# Recognition of a HicA toxin by a nanobody

The target is the HicA toxin of a Kocuria toxin-antitoxin system: MARLPKEIAKAAKIAEAAGWRVDIRQGKALFFPADKTQGPVTVHFTESDWRAHRNFIAHLRRAGLKI

The starting binder is a nanobody: EVQLVESGGGVVQPGGSLRLSCAASGFTSSFDLLYWYRQAAGIERELIAAINFLGSTKYVDSVKGRFTISRDNSENTMYLQMNSLRAEDTGLYYCARDTGTTGGDGPPNPDIWGQGTLVTVSS

In silico complex, binder last:
């Protein structure tokens, strides 16, 4: 089972404090915005895809998360 | 206000090493993208190294295997370890921050730059 990176755990705590729900699965995390009209933001944290990781942070910020 | 301050530049002989530091002050996010650029006299700044929030790195070919970018989010500091330095590495080295708002397919888009630290490689 892949370990949760500390930076994803940090992002999850920030999101939960802002009213988001975070669902941790094997190798990925789903961030559900507090604004229920927006869809979830997903990160696959067992991959080394630099572009996908940049997209994840950009999506969180666009959905209003202050990180 | 966010400021970036580079340090660690100096004069070194070919084959030598230097470690550059980039300290951030003010409000910064550990989720921001961080870059090192360099600028030789008479040419444009070139991106040479990048690091994301998970610690994944990218380098231009001319520095791969010789330079190592790293970050310490607990200290709001980024580093560039430069080994096996060559005369062509001489230049002004800048750190830069990119909030990543354009996403992963967009070009680098730094919004904050340091003032630069000079590296001179000469015999």
């Amino acid at each position: 089972m892949a370990r949760l990176p500390k930076e994803i755990a940090k992002a999850a705590k920030i999101a939960e404090a802002a009213g988001w729900r975070v669902d941790i699965r094997q190798g990925k995390a789903l961030f559900f915005p507090a604004d229920k009209t927006q869809g979830p933001v997903t990160v696959h944290f067992t991959e080394s895809d630099w572009r996908a990781h940049r997209n994840f942070i950009a999506h969180l910020r666009r959905a209003g998360l202050k990180i | 206000e966010v400021q970036l301050v580079e340090s660690g530049g100096g004069v070194v002989q070919p084959g030598g090493s230097l470690r550059l530091s980039c300290a951030a002050s003010g409000f910064t996010s550990s989720f921001d993208l961080l870059y090192w650029y360099r600028q030789a006299a008479g040419i444009e700044r070139e991106l040479i190294a990048a690091i994301n929030f998970l610690g994944s790195t990218k380098y231009v070919d001319s520095v791969k295997g010789r330079f190592t970018i790293s970050r310490d989010n607990s200290e709001n500091t980024m580093y560039l370890q430069m080994n096996s330095l060559r005369a062509e590495d001489t230049g002004l080295y800048y750190c830069a921050r990119d909030t990543g708002t354009t996403g992963g397919d967009g070009p680098p888009n730094p919004d904050i730059w340091g003032q630069g630290t000079l590296v001179t490689v000469s015999s």

The site is largely helical. Binder Phe31 in CDR1 and Phe53 and Leu54 in CDR2 cover a patch that includes target Ile8, Ala11, His53 and Ile57. CDR2 also lies against target Trp50. Binder Asp32 and Asp98 form salt bridges with target Arg61 and Arg54, respectively, while the CDR3 backbone hydrogen-bonds along this arginine-rich helix.

All structures and binding effects described here are computed rather than measured. Numbering is sequential along each chain, and each variant is made from the baseline, the best design so far.

## CDR3 along the basic helix

The first variant changes binder Gly100, which grazes target Arg54 and Ala58, to Ala. This mutation is predicted to be a large improvement for binding, and it enters the baseline. Alanine rests against target Arg54, Ile57 and Ala58. Its methyl group probably fills a small gap and may also steady the loop.

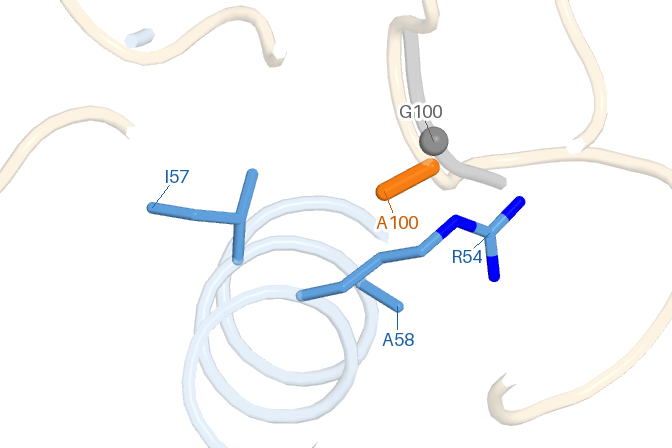
Gly100 to Ala, with the old residue gray, the new one orange, and target Arg54, Ile57 and Ala58 blue. In every panel, a dashed line is a polar contact in that particular model; the text goes by what most predictions agree on, which may be fewer bonds.

Next come Thr102 to Pro, Gly104 to Ile and Pro108 to Ala. Thr102 and Gly104 make backbone hydrogen bonds to target Arg54, which Pro108 brushes. For this variant, the modelled interface binds worse. Pro102 meets target Arg61 and Arg62, Ile104 keeps its bond, and Ala108 has no stable contact. Losing the bond at 102 may contribute.

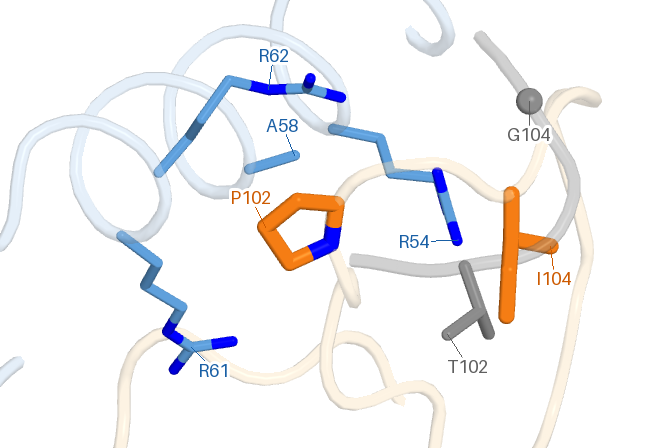
Thr102 to Pro and Gly104 to Ile near target Arg54, Ala58, Arg61 and Arg62, with the old binder overlaid on the new pose.

## CDR1, CDR2 and the surroundings of target Trp50

Asn52 to Glu and Leu54 to Phe accompany Ala100 to Gly. Asn52 touches target Trp50 and hydrogen-bonds to His53, Leu54 contacts target Pro5, Ile8, Phe45 and His53, and Ala100 sits on the basic helix. The result is predicted to be a far looser binder than the baseline. It cannot be placed reliably on the target, so no new contacts can be described, though losing the alanine methyl probably contributes.

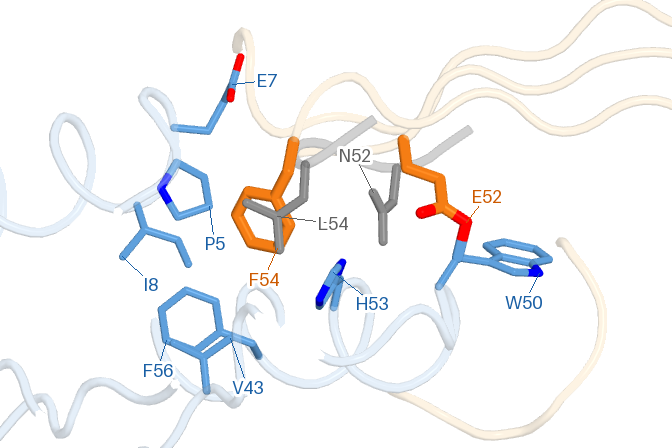
Leu54 to Phe and Asn52 to Glu, with target Pro5, Ile8, Trp50 and His53.

Leu33 to Pro and Lys58 to Tyr alter two binder neighbours of target Trp50; Leu33 also touches target Arg54. The prediction is probably looser binding than the baseline. Tyr58 still meets the tryptophan, whereas Pro33 keeps only the arginine. Binder Thr99 and Thr102 lose backbone bonds to the target, suggesting a disturbance that reaches CDR3, but neither mutation is isolated.

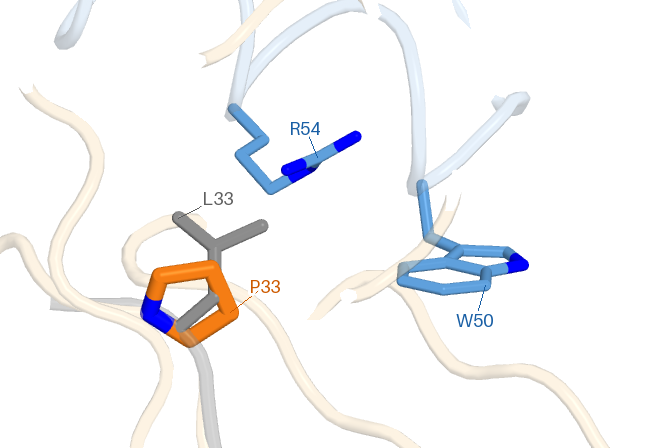
Leu33 to Pro beside target Trp50 and Arg54.

Another variant combines Ser29 to Lys, Tyr35 to Ala and Thr99 to Arg. Ser29 hydrogen-bonds to target Arg61 and the Ile67 backbone, Tyr35 touches target Trp50, and the Thr99 backbone bonds to target Arg61. This variant loses much of its predicted affinity. Lys29 and Ala35 make no lasting contact, while Arg99 keeps the backbone bond but brings positive charge close to target Arg61. Lost contacts and repulsion are both plausible causes.

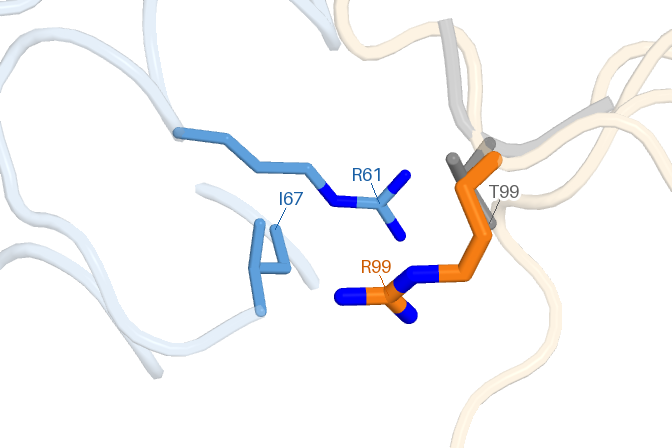
Thr99 to Arg near target Arg61 and Ile67.

## The middle of CDR3

Gly103 to Pro is paired with Gly104 to Ser. Gly103 has no stable partner, and the Gly104 backbone bonds to target Arg54. Introduced together, the mutations are about neutral for predicted binding, and the baseline stays. Pro103 lies against target Ala58, His59 and Arg62, and the Ser104 backbone bonds to target Asn55. Binder Ala100 loses target Ala58, which may offset these additions.

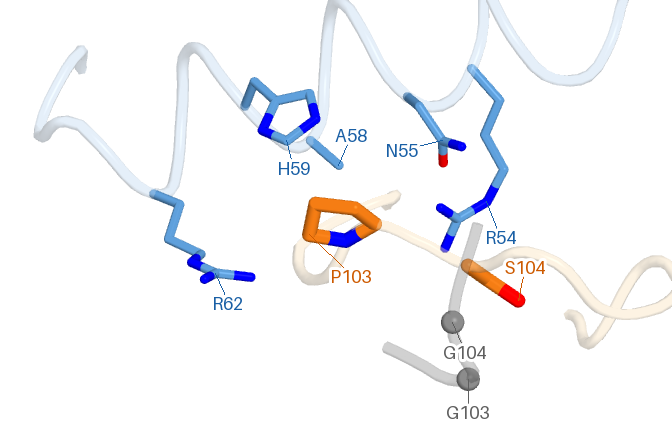
Gly103 to Pro and Gly104 to Ser near target Asn55, Ala58, His59 and Arg62, with the old binder overlaid on the new pose.

Lys58 to Ile and Ala100 to Phe change binder residues resting on target Trp50 and the basic helix, respectively. For this variant, the interface is expected to bind worse. Ile58 retains the tryptophan contact, but Phe100 finds no steady partner. The ring is probably too large for the space that accepts a methyl group.

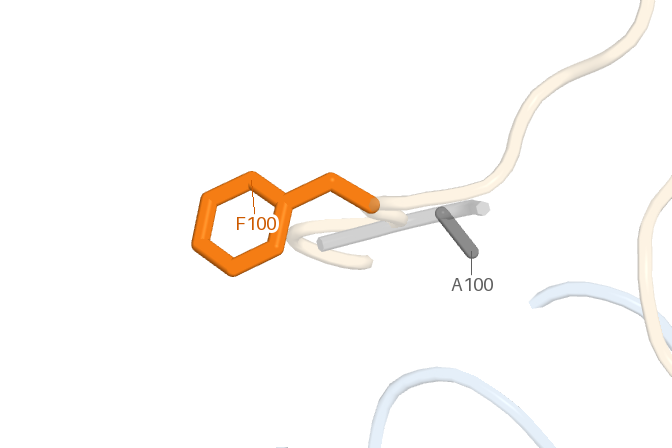
Ala100 to Phe, with the old binder overlaid on the new pose.

## The hydrophobic patch

Ser30 to Leu, Phe31 to Glu and Leu54 to Asn come together. Ser30 hydrogen-bonds to target Glu7 and Lys10, Phe31 covers those residues plus Ala11, Ile57 and Ile67, and Leu54 lies by target Pro5 and Ile8. The resulting binder is computed to be far looser than the baseline, with no dependable bound arrangement. Polar groups on a nonpolar patch would shed water with little compensation, a likely explanation.

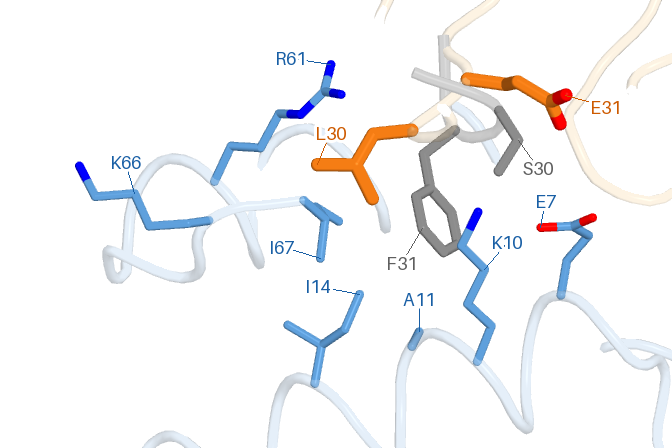
Phe31 to Glu and Ser30 to Leu near target Glu7, Lys10, Ala11 and Ile67, with the variant overlaid on the earlier pose.

## CDR3 from target Arg61 to Trp50

The next mutations are Leu34 to Met, Thr101 to Asp and Pro108 to Val. Leu34 has no regular target contact, Thr101 leans on target Arg61, and Pro108 skims target Arg54. Binding is predicted to be far looser than the baseline. Met34 and Val108 add no contacts, and Asp101 merely grazes target Ala58, forming no salt bridge. Binder Ala100 loses target Ile57 and Ala58, so the loop may be poorly seated.

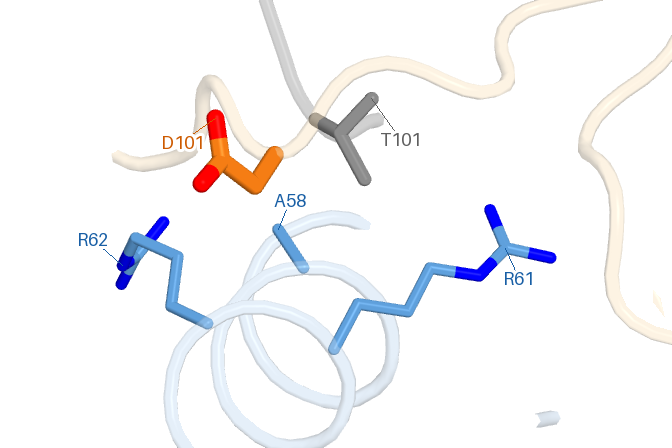
Thr101 to Asp near target Ala58, Arg61 and Arg62.

Pro108 to Phe, alone, replaces the same lightly engaged proline. This variant roughly keeps its predicted affinity and is not retained. Phe108 reaches target Trp50, and binder Pro107 meets target Arg51, but the added contacts bring no evident benefit.

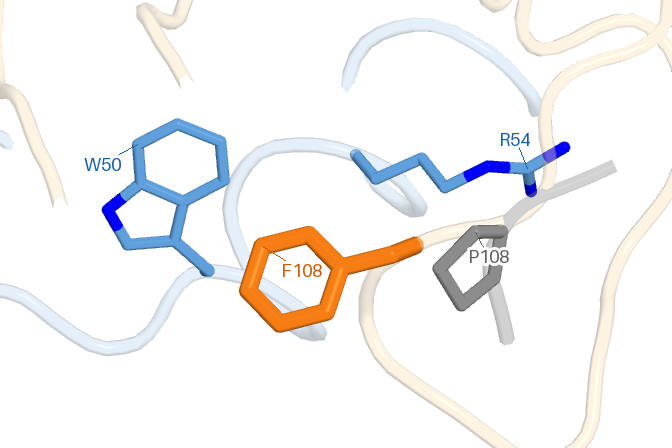
Pro108 to Phe with target Trp50 and Arg54.

Lys58 to Leu comes with Gly106 to Arg. The lysine touches target Trp50, and the glycine backbone bonds to target Asn55. In this binder, the pair is a large predicted setback. Leu58 stays on the tryptophan, while Arg106 loses the bond and only brushes target Arg54. Positive charge probably suits this basic surface poorly, though Leu58 may share the responsibility.

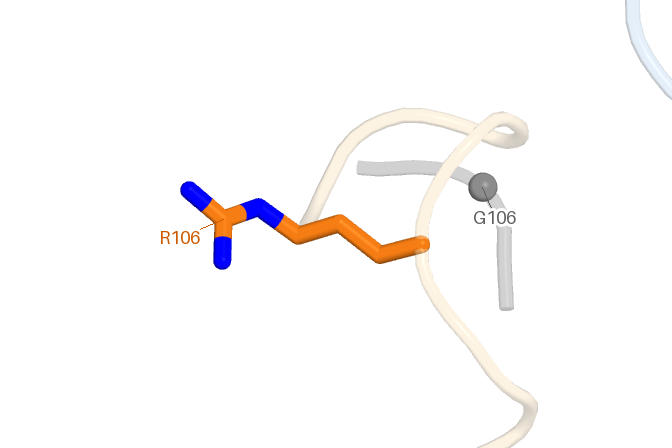
Gly106 to Arg, with the old binder overlaid on the new pose.

Gly103 to Pro, Gly104 to Ser and Pro108 to Phe are now combined, replacing residues whose main contact is the Gly104 backbone bond to target Arg54. The modelled interface binds better, and all three join the baseline. Pro103 covers target Ala58, His59 and Arg62, the Ser104 backbone bonds to target Asn55, and Phe108 meets target Trp50. Since the two parts are neutral separately, they may support a shared loop conformation.

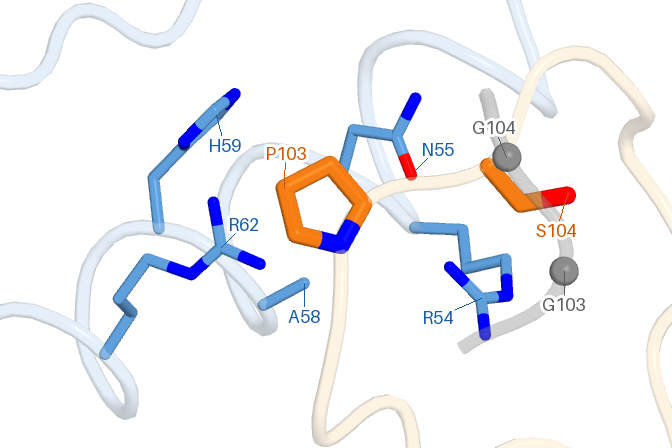
Gly103 to Pro and Gly104 to Ser beside target Arg54, Asn55, Ala58, His59 and Arg62, with the old binder overlaid on the new pose.

Ser104 to Gly reverts the residue whose backbone bonds to target Asn55. The resulting binder is predicted to be looser than the baseline. Glycine makes the same bond, so contacts do not explain the difference. Serine may help by limiting backbone freedom.

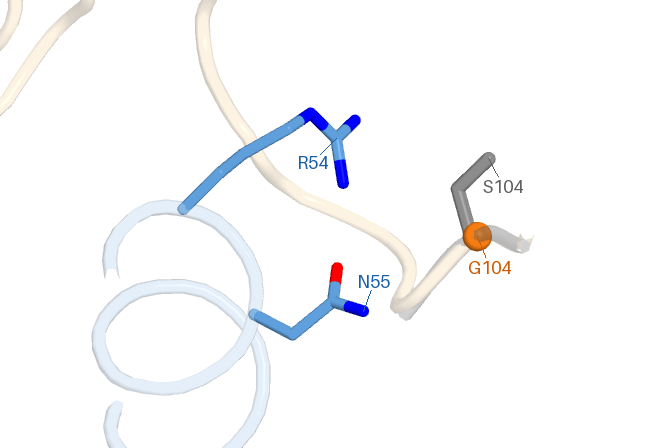
Ser104 to Gly beside target Arg54 and Asn55.

## The rim of the hydrophobic patch

Ser30 to Trp, Leu54 to Tyr and Ser56 to Met enlarge three binder side chains. The serines hydrogen-bond to target Lys10 and Trp50, respectively, and Leu54 touches target Pro5, Glu7, Ile8 and His53. The prediction is far looser binding. Trp30 lies on target Glu7 and Lys10, Tyr54 bonds to the target Phe45 backbone, and Met56 meets target Ser48, Trp50 and His53. However, both serine bonds disappear, binder Phe53 loses target Ile8, and Ala100 loses target Ile57. The added bulk may displace the central packing.

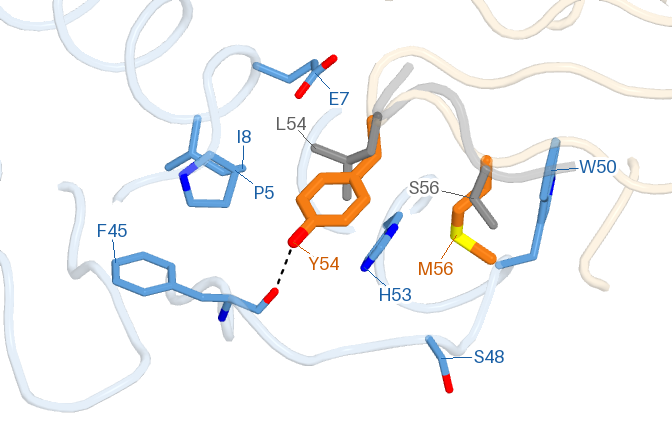
Leu54 to Tyr and Ser56 to Met near target Pro5, Ile8, Phe45, Ser48, Trp50 and His53.

## Around target Arg54

Pro103 to Gly is paired with Asn109 to Asp. The proline covers target Ala58, His59 and Arg62, and the asparagine rests on target Arg54. This variant loses predicted affinity. Gly103 makes no stable contact, and Asp109 scarcely reaches the arginine despite its complementary charge. Reduced packing at either position could be responsible.

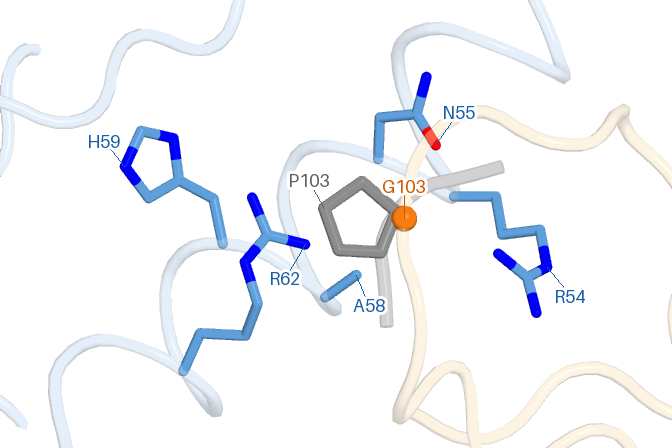
Pro103 to Gly near target Ala58, His59 and Arg62.

Leu33 to Pro is combined with Gly106 to Glu. Leu33 contacts target Trp50 and Arg54, while Gly106 skims target Arg51 and Arg54. Introduced into this binder, the pair is a predicted improvement and is kept. Pro33 only grazes target Arg54 and Glu106 remains peripheral, but binder Phe31 gains target Ile14, and Ala100 trades contact with target Ile57 for a backbone bond to Arg61. Long-range attraction between the glutamate and the arginines is plausible, though neither mutation is tested alone.

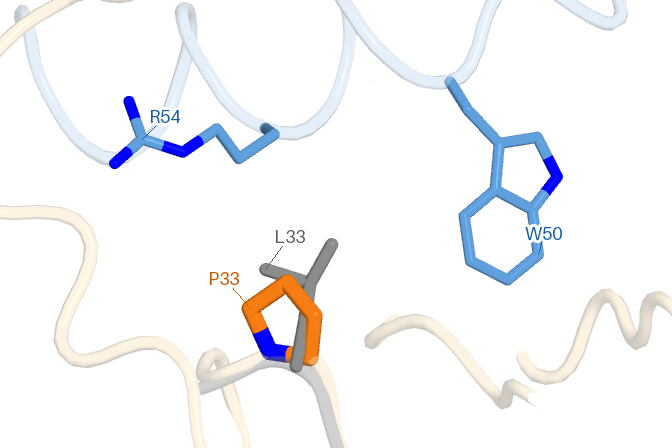
Leu33 to Pro with target Trp50 and Arg54.

## The interface as a whole

The best design carries Pro33, Ala100, Pro103, Ser104, Glu106 and Phe108, and is predicted to bind far better than the start: EVQLVESGGGVVQPGGSLRLSCAASGFTSSFDPLYWYRQAAGIERELIAAINFLGSTKYVDSVKGRFTISRDNSENTMYLQMNSLRAEDTGLYYCARDTATTPSDEPFNPDIWGQGTLVTVSS

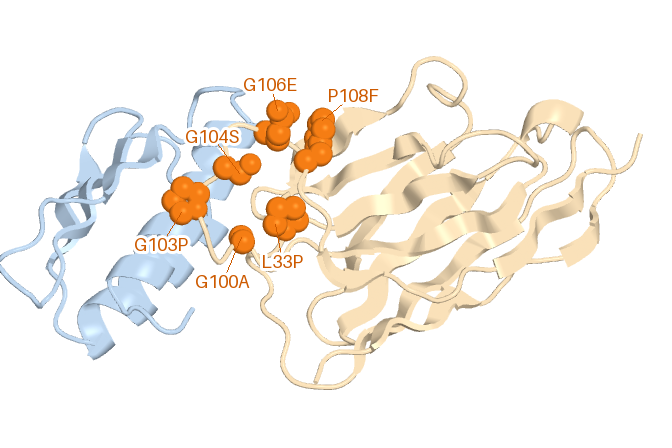
The final complex, with the target pale blue, the binder pale orange and side chains that differ from the start as orange spheres.

The predictions favor a binder with nonpolar Phe31, Phe53 and Leu54 on the hydrophobic patch, bordered by small hydrogen-bonding serines at 29, 30 and 56. Binder Asp32 and Asp98, never varied, pair with target Arg61 and Arg54. Binder Lys58 remains on target Trp50; every variant replacing it fares worse, although each carries another mutation.

In CDR3, the predictions favor alanine at 100, serine over glycine at 104, and Pro103 and Phe108 in combination with that serine. They argue against polar replacements on the hydrophobic patch, bulk at its rim or at 100, and arginine at 99 or 106, though that evidence comes from combined mutations. Negative charge appears to need the right position: glutamate at 106 belongs to the best design, whereas aspartate at 101 or 109 accompanies lost packing and weaker predicted binding.